Sequence changes in a nanobody designed against ribonuclease VapC

The starting design is a 112-residue nanobody that lays its binding loops (CDRs) and one framework face against ribonuclease VapC from an unclassified Gemmatimonadota bacterium. All structures and outcomes here are model predictions, and experiments might show something different.

Target sequence: MGPRILVDTGAWLAVFHRRDQYHDPAAAELRRLRAARTPLVVTNLVLAELHLHLVHGLGPARAADHLETLKSDPLIEEVFADQDLQAAALADWIRRFDDQAFTFTDAVSFALMRARRIPAAFTFDRHFSVAGFRMVPAGRR

Starting nanobody: EVQLVESGGGLVQAGGSLRLSCVASGISSIDDWMAWYRQPPGNERDWVATIDDDETDYADSVKGRFTVSRDNAKNTLYLQMNSLEPEDTATYYCWDFSRAIWGQGTLVTVSS

In silico complex, binder last:
């Protein structure tokens, strides 16, 4: 069983949107992670961002269905962004990397990955590599 | 102030070897969770290798040729690079996960 993988908003959107330009590599990567029984980690902030996008893209009923599916999946751990994670996100990521447009959601993900020793994220966002974390699927540059 | 300083880069012919060093200053010991990245000219920064305590992992493009190691007595992270290819030309950076700091980089140029 491999180490835990953090999943960002863009990866979920790519999985759920058949016409997303990254749909095929995202679907393939999710299949590999599930086949390997890799534990997946999301934050409550990622789920909030995801829901906003799904409401606009799929409508409220389907957005709710996807969110409930993710929250009930035993392979997925939802971690709530507590005060310590938020403080680390601001101090160590947003303020330190002041030439980068890190979102607060991304910076909380970086802080969580550091705190839990999660070396890699399922993402297509190059900010994760700038923050020193490996991106999956392989072949991203 | 904590800083990571890479060294050991230079010009080398294809097939050659180099050992890069990353020395942590401002602290008593190098961390157990570190990585090497590289940035080829005109390209984005790519992951090369990670060491977490005694466990190591490598990008497919360098497996079998590169070895990451740590010498705690010297407060130093190493990257041994063998069988170098022109495609290995890049600025190499070390990364400290716990402190969220990059080194300043060392240039490796592999000539054909």
């Amino acid at each position: 069983m491999g180490p835990r993988i953090l999943v960002d908003t863009g990866a979920w959107l790519a999985v759920f949107h058949r016409r997303d330009q990254y749909h095929d590599p995202a679907a393939a990567e999710l299949r590999r992670l599930r086949a390997a029984r890799t534990p997946l980690v999301v934050t409550n902030l990622v789920l909030a961002e995801l829901h906003l996008h799904l409401v606009h893209g799929l409508g409220p009923a389907r957005a709710a269905d996807h969110l409930e599916t993710l929250k009930s999946d035993p392979l997925i751990e939802e971690v709530f962004a507590d005060q310590d994670l938020q403080a680390a996100a601001l101090a160590d990521w947003i303020r330190r990397f002041d030439d980068q447009a890190f979102t607060f959601t991304d910076a909380v993900s970086f802080a969580l990955m550091r705190a839990r020793r999660i070396p890699a994220a399922f993402t297509f966002d190059r900010h994760f590599s700038v923050a020193g974390f490996r991106m999956v699927p392989a072949g991203r540059r | 102030e904590v800083q990571l300083v890479e060294s050991g880069g230079g010009l080398v012919q294809a097939g050659g070897s180099l050992r890069l060093s990353c020395v942590a200053s401002g602290i008593s010991s190098i961390d157990d969770w570190m990585a090497w990245y590289r940035q080829p000219p005109g390209n984005e920064r790519d992951w090369v290798a990670t060491i977490d305590d005694d466990e190591t992992d490598y990008a497919d493009s360098v497996k079998g040729r590169f070895t990451v190691s740590r010498d705690n007595a010297k407060n130093t992270l190493y990257l041994q690079m063998n069988s170098l290819e022109p495609e290995d030309t890049a600025t190499y950076y070390c990364w400290d996960f716990s402190r969220a700091i990059w080194g300043q980089g060392t240039l490796v140029t592999v000539s054909s």

Numbering is sequential along each chain, without an antibody scheme. Binder Trp95, Phe97, Ala100 and Trp102 cover a patch formed by target Trp93, Phe97, Gly132 and Phe133, while binder Trp33 rests against target Arg114, Arg117, Ile118 and Pro119. Salt bridges join binder Asp32 and Asp52 to target Arg117, and binder Asp57 to target Arg134. Each step mutates the parent sequence, meaning the best nanobody so far, which is replaced only when a variant improves on it.

Step 1 combines p.Asp57Gly, p.Phe97Pro and p.Ser98Asp, and scores below the parent sequence. The variant has no reliable placement on the target. Losing the salt bridge to target Arg134 or the ring against target Phe133 could contribute, as could proline's restriction of the CDR3 backbone.

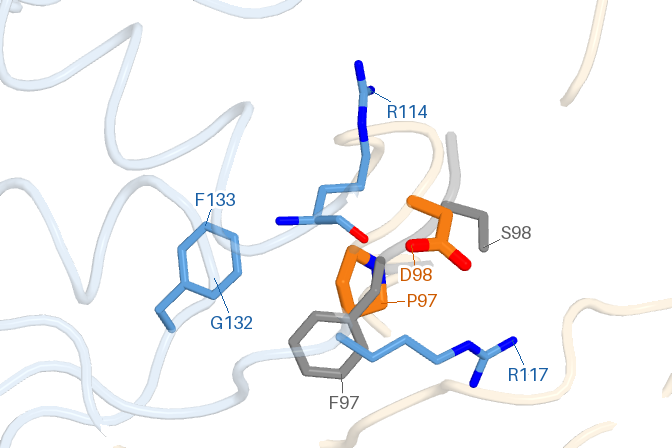
Mutations p.Phe97Pro and p.Ser98Asp are overlaid on the parent pose, with old side chains gray, new ones orange, and target Arg114, Arg117, Gly132 and Phe133 blue. Each close-up shows one of several predicted models, with close polar atoms joined by dashes; the description keeps to bonds found in a majority of the models.

Step 2 introduces p.Asp52Asn and p.Ala59Arg in CDR2, and computed binding goes up sharply. Binder Asn52 replaces the salt bridge to target Arg117 with a hydrogen bond, and position 59, previously free, brings a positive charge near target Arg126. Neither contact explains the gain. It may come from an accompanying shift in pose, which sets binder Trp33 against target Phe133 and binder Tyr37 against target Phe97. Both mutations are kept.

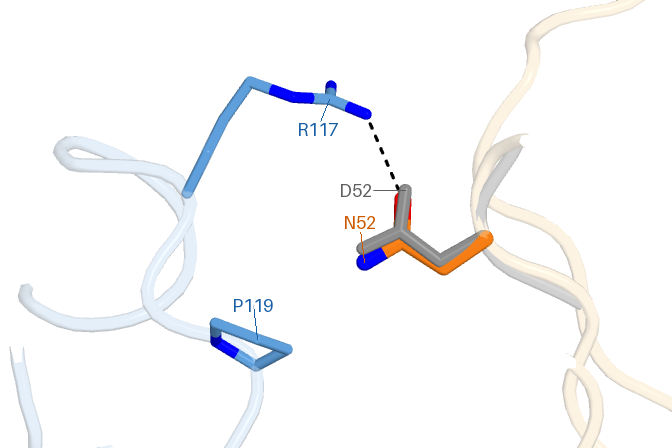
Mutation p.Asp52Asn appears beside target Arg117 and Pro119, with the old binder overlaid on the new pose.

In step 3, p.Asp32Glu, p.Glu55Asp and p.Phe97Tyr are favored by the calculation. Binder Asp32 only grazes target Arg117 in the parent, whereas the longer glutamate forms a salt bridge. Binder Asp55 pairs with target Arg134 from a previously unengaged position. Binder Tyr97 retains packing against target Trp93 and a backbone hydrogen bond to target Arg114, though not the packing against target Gly132 and Phe133. Better charge pairing plausibly helps, especially as binder Arg59 no longer lies near target Arg126. All three mutations carry forward.

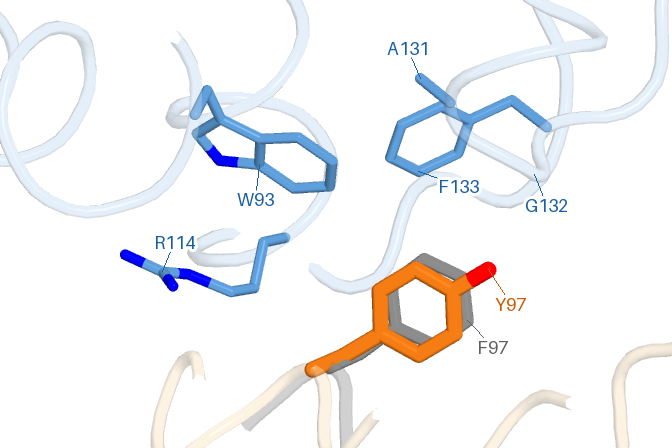
Mutation p.Phe97Tyr is shown among target Trp93, Arg114, Gly132 and Phe133.

Step 4, with p.Asn52Leu and p.Ser98Tyr, is expected to give a stronger binder. Both old side chains make only marginal contact. Binder Leu52 now offers a nonpolar surface to target Pro119, and binder Tyr98 lies along target Arg114 while hydrogen bonding to target Arg117, so either may improve the fit. Binder Asp53 also gains a salt bridge to target Arg117, as binder Asp55 loses its own. This variant becomes the parent sequence.

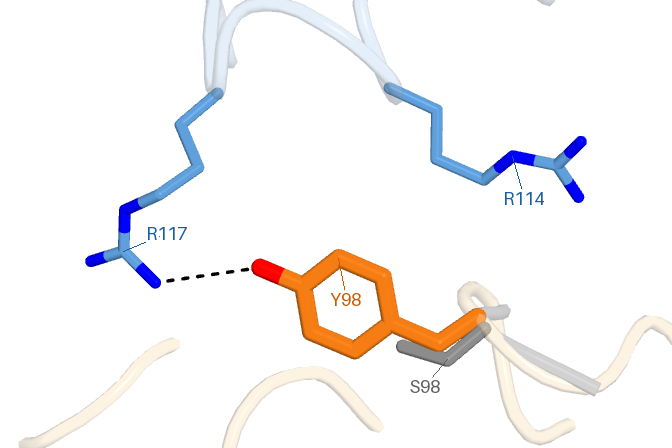
Mutation p.Ser98Tyr is drawn with target Arg114 and Arg117.

Step 5 pairs p.Trp33Ile with p.Tyr97Trp and scores far below the parent sequence. In the parent, binder Trp33 spans target Arg114, Arg117, Pro119 and Phe133, and binder Tyr97 nestles among target Trp93, Gly132 and Phe133, hydrogen bonding to the glycine backbone. Isoleucine may be too small and tryptophan too bulky for these respective sites, but there is no dependable pose to check.

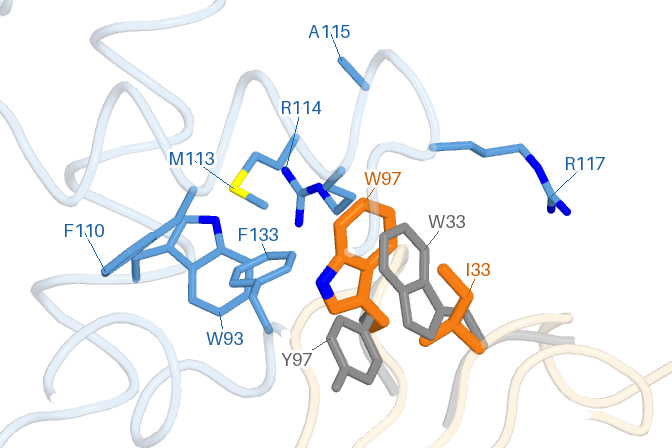
Mutations p.Trp33Ile and p.Tyr97Trp are overlaid on the parent pose near target Trp93, Arg114, Arg117 and Phe133.

With p.Glu32Leu and p.Trp33Thr in step 6, computed binding goes down steeply. The model cannot place this CDR1 variant with confidence. Leucine cannot form the salt bridge to target Arg117, and threonine offers much less packing surface than tryptophan, so both are plausible causes.

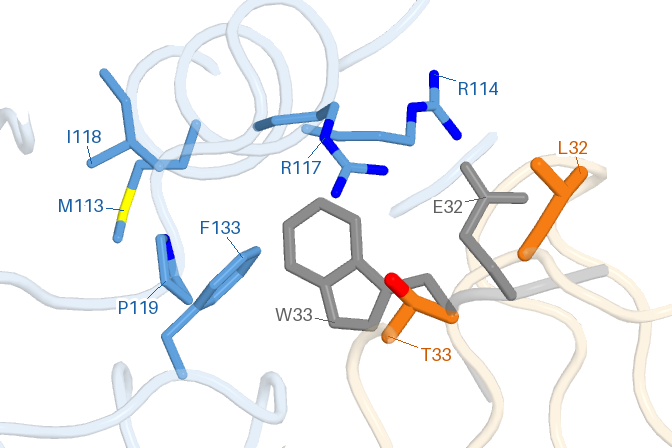
Mutations p.Glu32Leu and p.Trp33Thr are overlaid on the parent pose near target Arg114, Arg117, Pro119 and Phe133.

Step 7 brings in p.Glu32Arg, p.Asp57Tyr and p.Tyr97Glu, which are strongly disfavored by the calculation. No trustworthy pose emerges. The mutations remove the acids that pair with target Arg117 and Arg141, the latter being binder Asp57's current partner. They would also put a charge into the aromatic patch, which is probably costly.

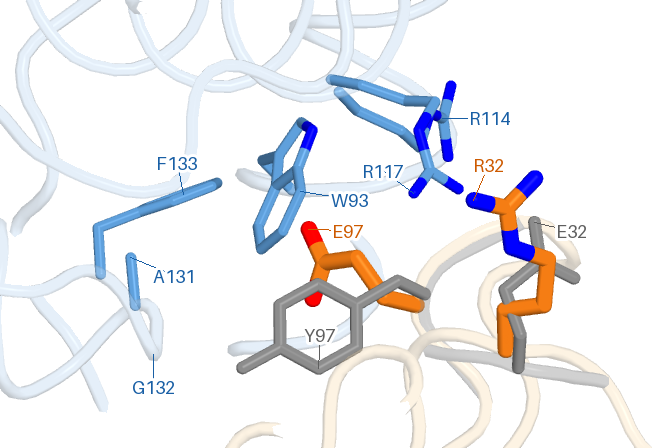
Mutations p.Glu32Arg and p.Tyr97Glu are overlaid on the parent pose near target Trp93, Arg117 and Phe133.

The step 8 variant, carrying p.Asp57Trp and p.Tyr97Lys, is expected to be a much weaker binder. Binder Trp57 exchanges the salt bridge to target Arg141 for packing against target Pro119, Phe133 and Arg134. Binder Lys97 touches target Arg114 and Phe133 and bonds to the backbone of target Ala131, but leaves target Trp93. The new contacts apparently fail to make up for those surrendered.

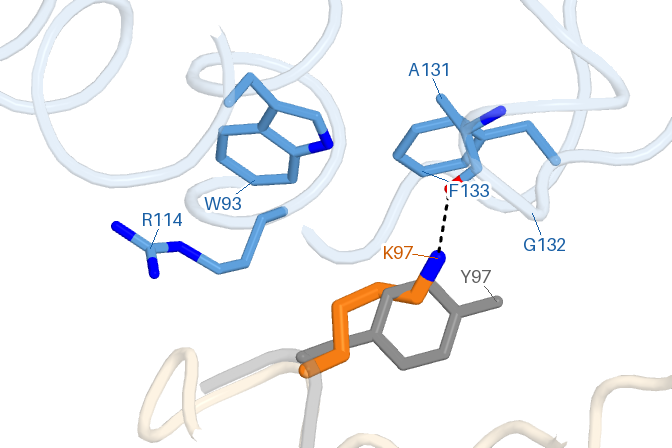
Mutation p.Tyr97Lys is shown with target Trp93, Arg114, Ala131 and Phe133.

Step 9 applies p.Glu32Gln, p.Leu52Tyr and p.Tyr97Gly, and the result scores far below the parent sequence. Its position on the target is uncertain. Glutamine lacks the charge that complements target Arg117, tyrosine adds bulk beside target Pro119, and glycine leaves no side chain to meet target Trp93. Any of these could matter.

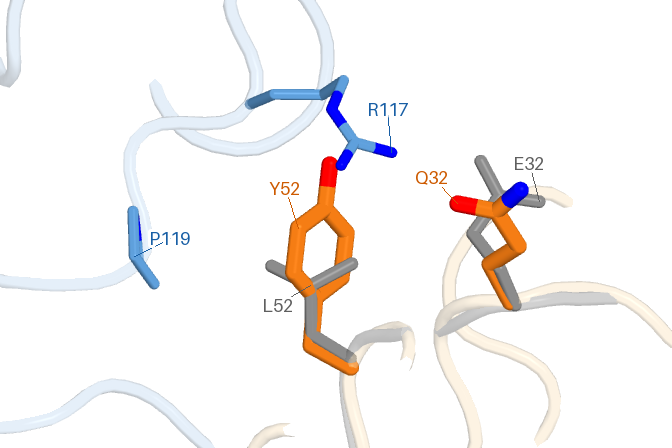
Mutations p.Glu32Gln and p.Leu52Tyr are overlaid on the parent pose near target Arg117 and Pro119.

In step 10, p.Leu52Phe and p.Tyr97Lys send computed binding far down. Binder Phe52 leans on target Arg117 instead of target Pro119, and binder Trp33 and Asp53 lose their contacts with that arginine. Binder Lys97 preserves the hydrogen bonds to target Arg114 and Gly132 but none of the tyrosine's packing, suggesting that those bonds alone are insufficient.

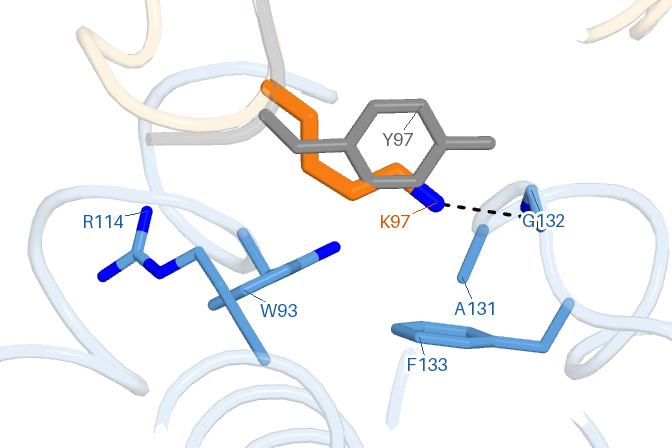
Mutation p.Tyr97Lys appears among target Trp93, Arg114, Gly132 and Phe133.

Step 11 makes p.Leu52Asp and p.Tyr98Asp, a pair heavily disfavored by the calculation. Binder Asp52 trades packing against target Pro119 for a salt bridge to target Arg117, and binder Asp98 makes only a backbone hydrogen bond to target Arg114. The nanobody shifts, breaking the salt bridge of binder Glu32 and separating binder Trp33 and Tyr37 from target Phe133 and Phe97. Even beside arginines, extra acids seem a poor substitute for packing.

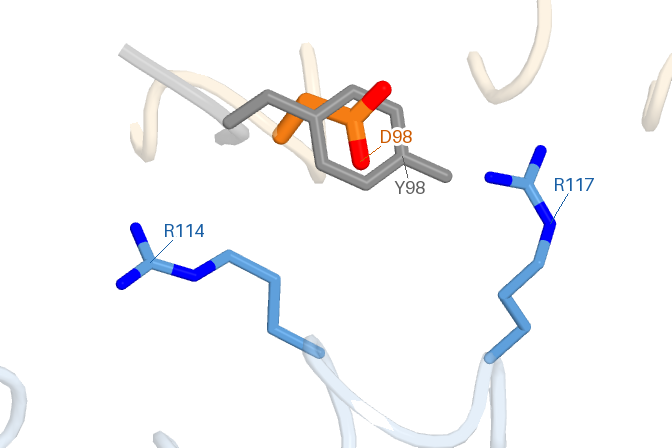
Mutation p.Tyr98Asp is drawn with target Arg114 and Arg117.

Mutations p.Trp33Glu and p.Trp95Thr, in step 12, are expected to give a much weaker binder. In the parent, binder Trp95 lies against target Trp93, Arg96 and Phe97. Removing its ring along with that of binder Trp33 probably strips much of the interface's core, although no reliable complex is available to confirm this.

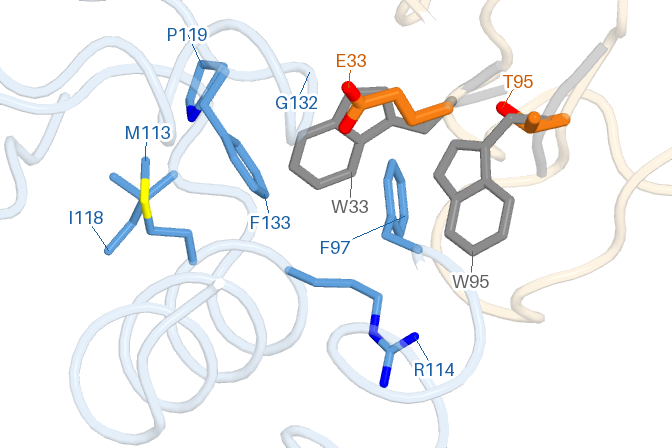
Mutations p.Trp33Glu and p.Trp95Thr are overlaid on the parent pose near target Phe97, Arg114, Pro119 and Phe133.

Step 13 combines p.Trp95Val and p.Tyr98Glu, scoring far below the parent sequence. The pose is unresolved. Valine is hydrophobic but presumably too short to cover what tryptophan does, and glutamate lacks the flat face that binder Tyr98 presents to target Arg114.

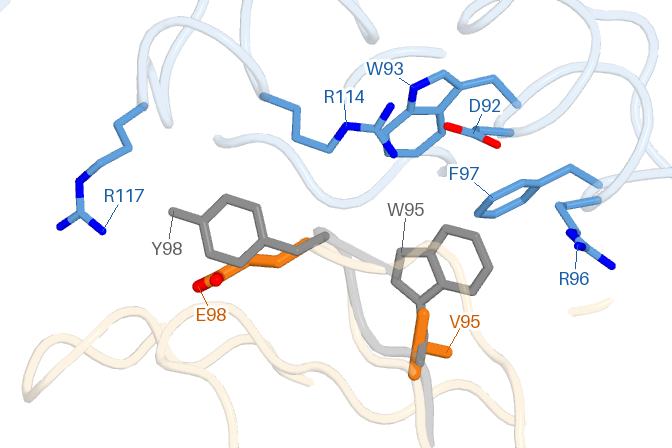
Mutations p.Trp95Val and p.Tyr98Glu are overlaid on the parent pose near target Trp93, Phe97, Arg114 and Arg117.

After p.Tyr97Gly and p.Tyr98Arg in step 14, computed binding goes down sharply. The model finds no convincing arrangement. CDR3 loses neighboring aromatic rings, and the new arginine may be repelled by target Arg114 and Arg117.

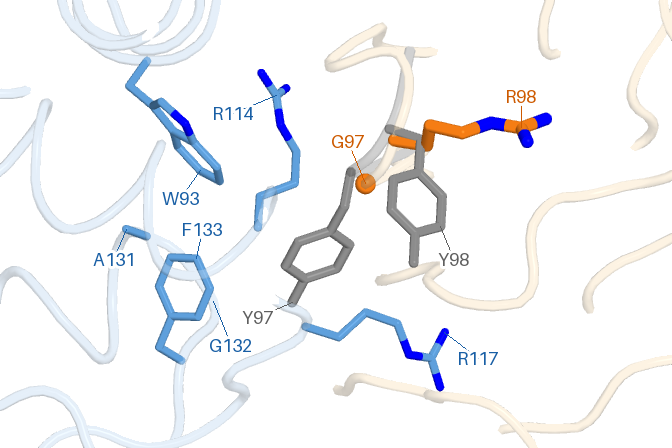
Mutations p.Tyr97Gly and p.Tyr98Arg are overlaid on the parent pose near target Trp93, Arg114, Arg117 and Phe133.

Step 15 introduces p.Asp57Gln and p.Tyr58Gln, and is strongly disfavored by the calculation. Binder Gln57 rests against target Arg134 in place of the salt bridge to target Arg141, and position 58 loses its faint contact with the latter. The pose moves, and binder Arg45 loses a backbone hydrogen bond to target Gln100. The acid may help hold the nanobody's orientation, though its effect is not isolated.

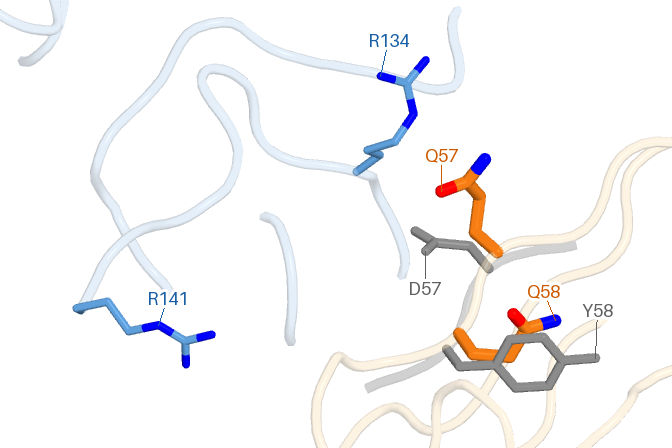
Mutations p.Asp57Gln and p.Tyr58Gln are shown with target Arg134 and Arg141.

In step 16, p.Asp53Arg, p.Asp57Ser and p.Tyr97His score far below the parent sequence. Binder Arg53 puts a like charge beside target Arg117 where there was a salt bridge, and binder Ser57 lets go of target Arg141. The smaller binder His97 still touches target Gly132 but no longer target Trp93 or Phe133. Poorer charge matching and reduced packing probably both contribute.

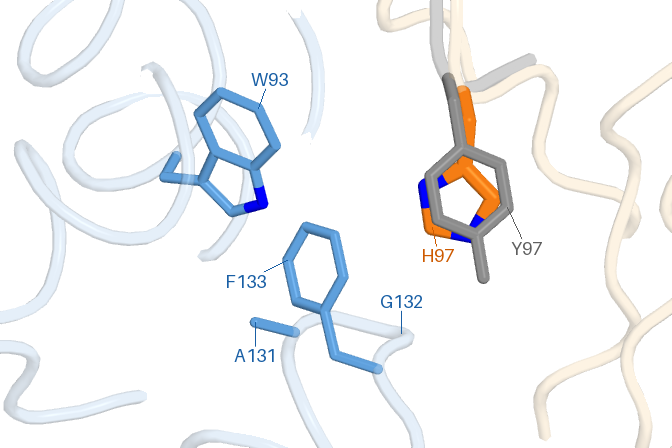
Mutation p.Tyr97His appears with target Trp93, Ala131, Gly132 and Phe133.

Step 17 pairs p.Asp53Asn with p.Ala100Gln, and the variant is expected to be a far weaker binder. It cannot be positioned reliably. Asparagine removes a charge facing target Arg117, while glutamine may crowd the site where binder Ala100 fits against target Asp92 and makes a backbone hydrogen bond to target Arg96.

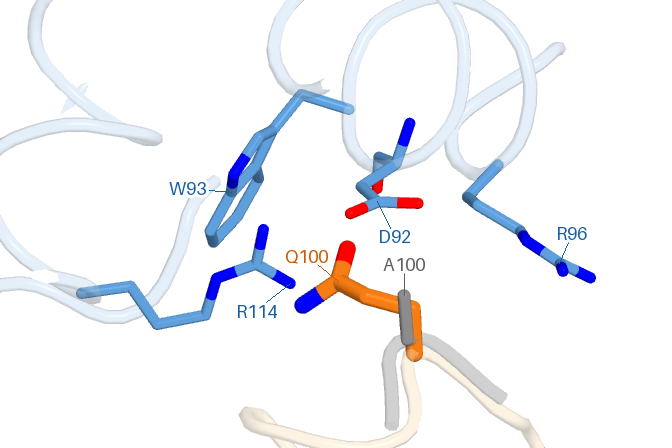
Mutation p.Ala100Gln is overlaid on the parent pose near target Asp92, Trp93 and Arg96.

The best design overall is the one from step 4, which scores far above the starting nanobody and has a confidently predicted interface. Relative to the start, it carries p.Asp32Glu, p.Asp52Leu, p.Glu55Asp, p.Ala59Arg, p.Phe97Tyr and p.Ser98Tyr.

Final nanobody: EVQLVESGGGLVQAGGSLRLSCVASGISSIDEWMAWYRQPPGNERDWVATILDDDTDYRDSVKGRFTVSRDNAKNTLYLQMNSLEPEDTATYYCWDYYRAIWGQGTLVTVSS

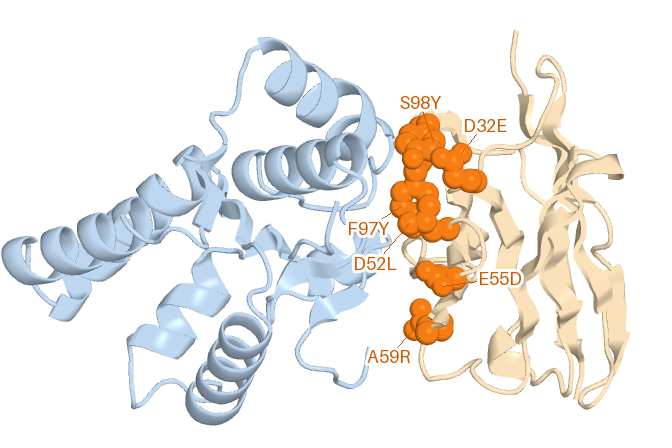
The whole final complex shows the target in pale blue and the binder in pale orange, with side chains that differ from the start as orange spheres.

Against this target, the predictions favor an aromatic core bordered by well-placed acids. Binder Trp33, Trp95 and Tyr97, supported by framework Tyr37, Trp47 and Trp102, cover the surface around target Trp93, Phe97, Gly132 and Phe133. The preferred binder also has leucine at 52 against target Pro119, tyrosine at 98 along target Arg114, and a small residue at 100. Acids at binder positions 32 and 53 meet target Arg117, and another at 57 meets target Arg141.

The predictions disfavor variants that replace the rings at binder positions 33, 95, 97 or 98 with small or charged side chains, neutralize or reverse those acids, or give up packing at 52 and 98 for more negative charge. Because every step changes several residues, these preferences describe combinations, and the share of each position remains an inference.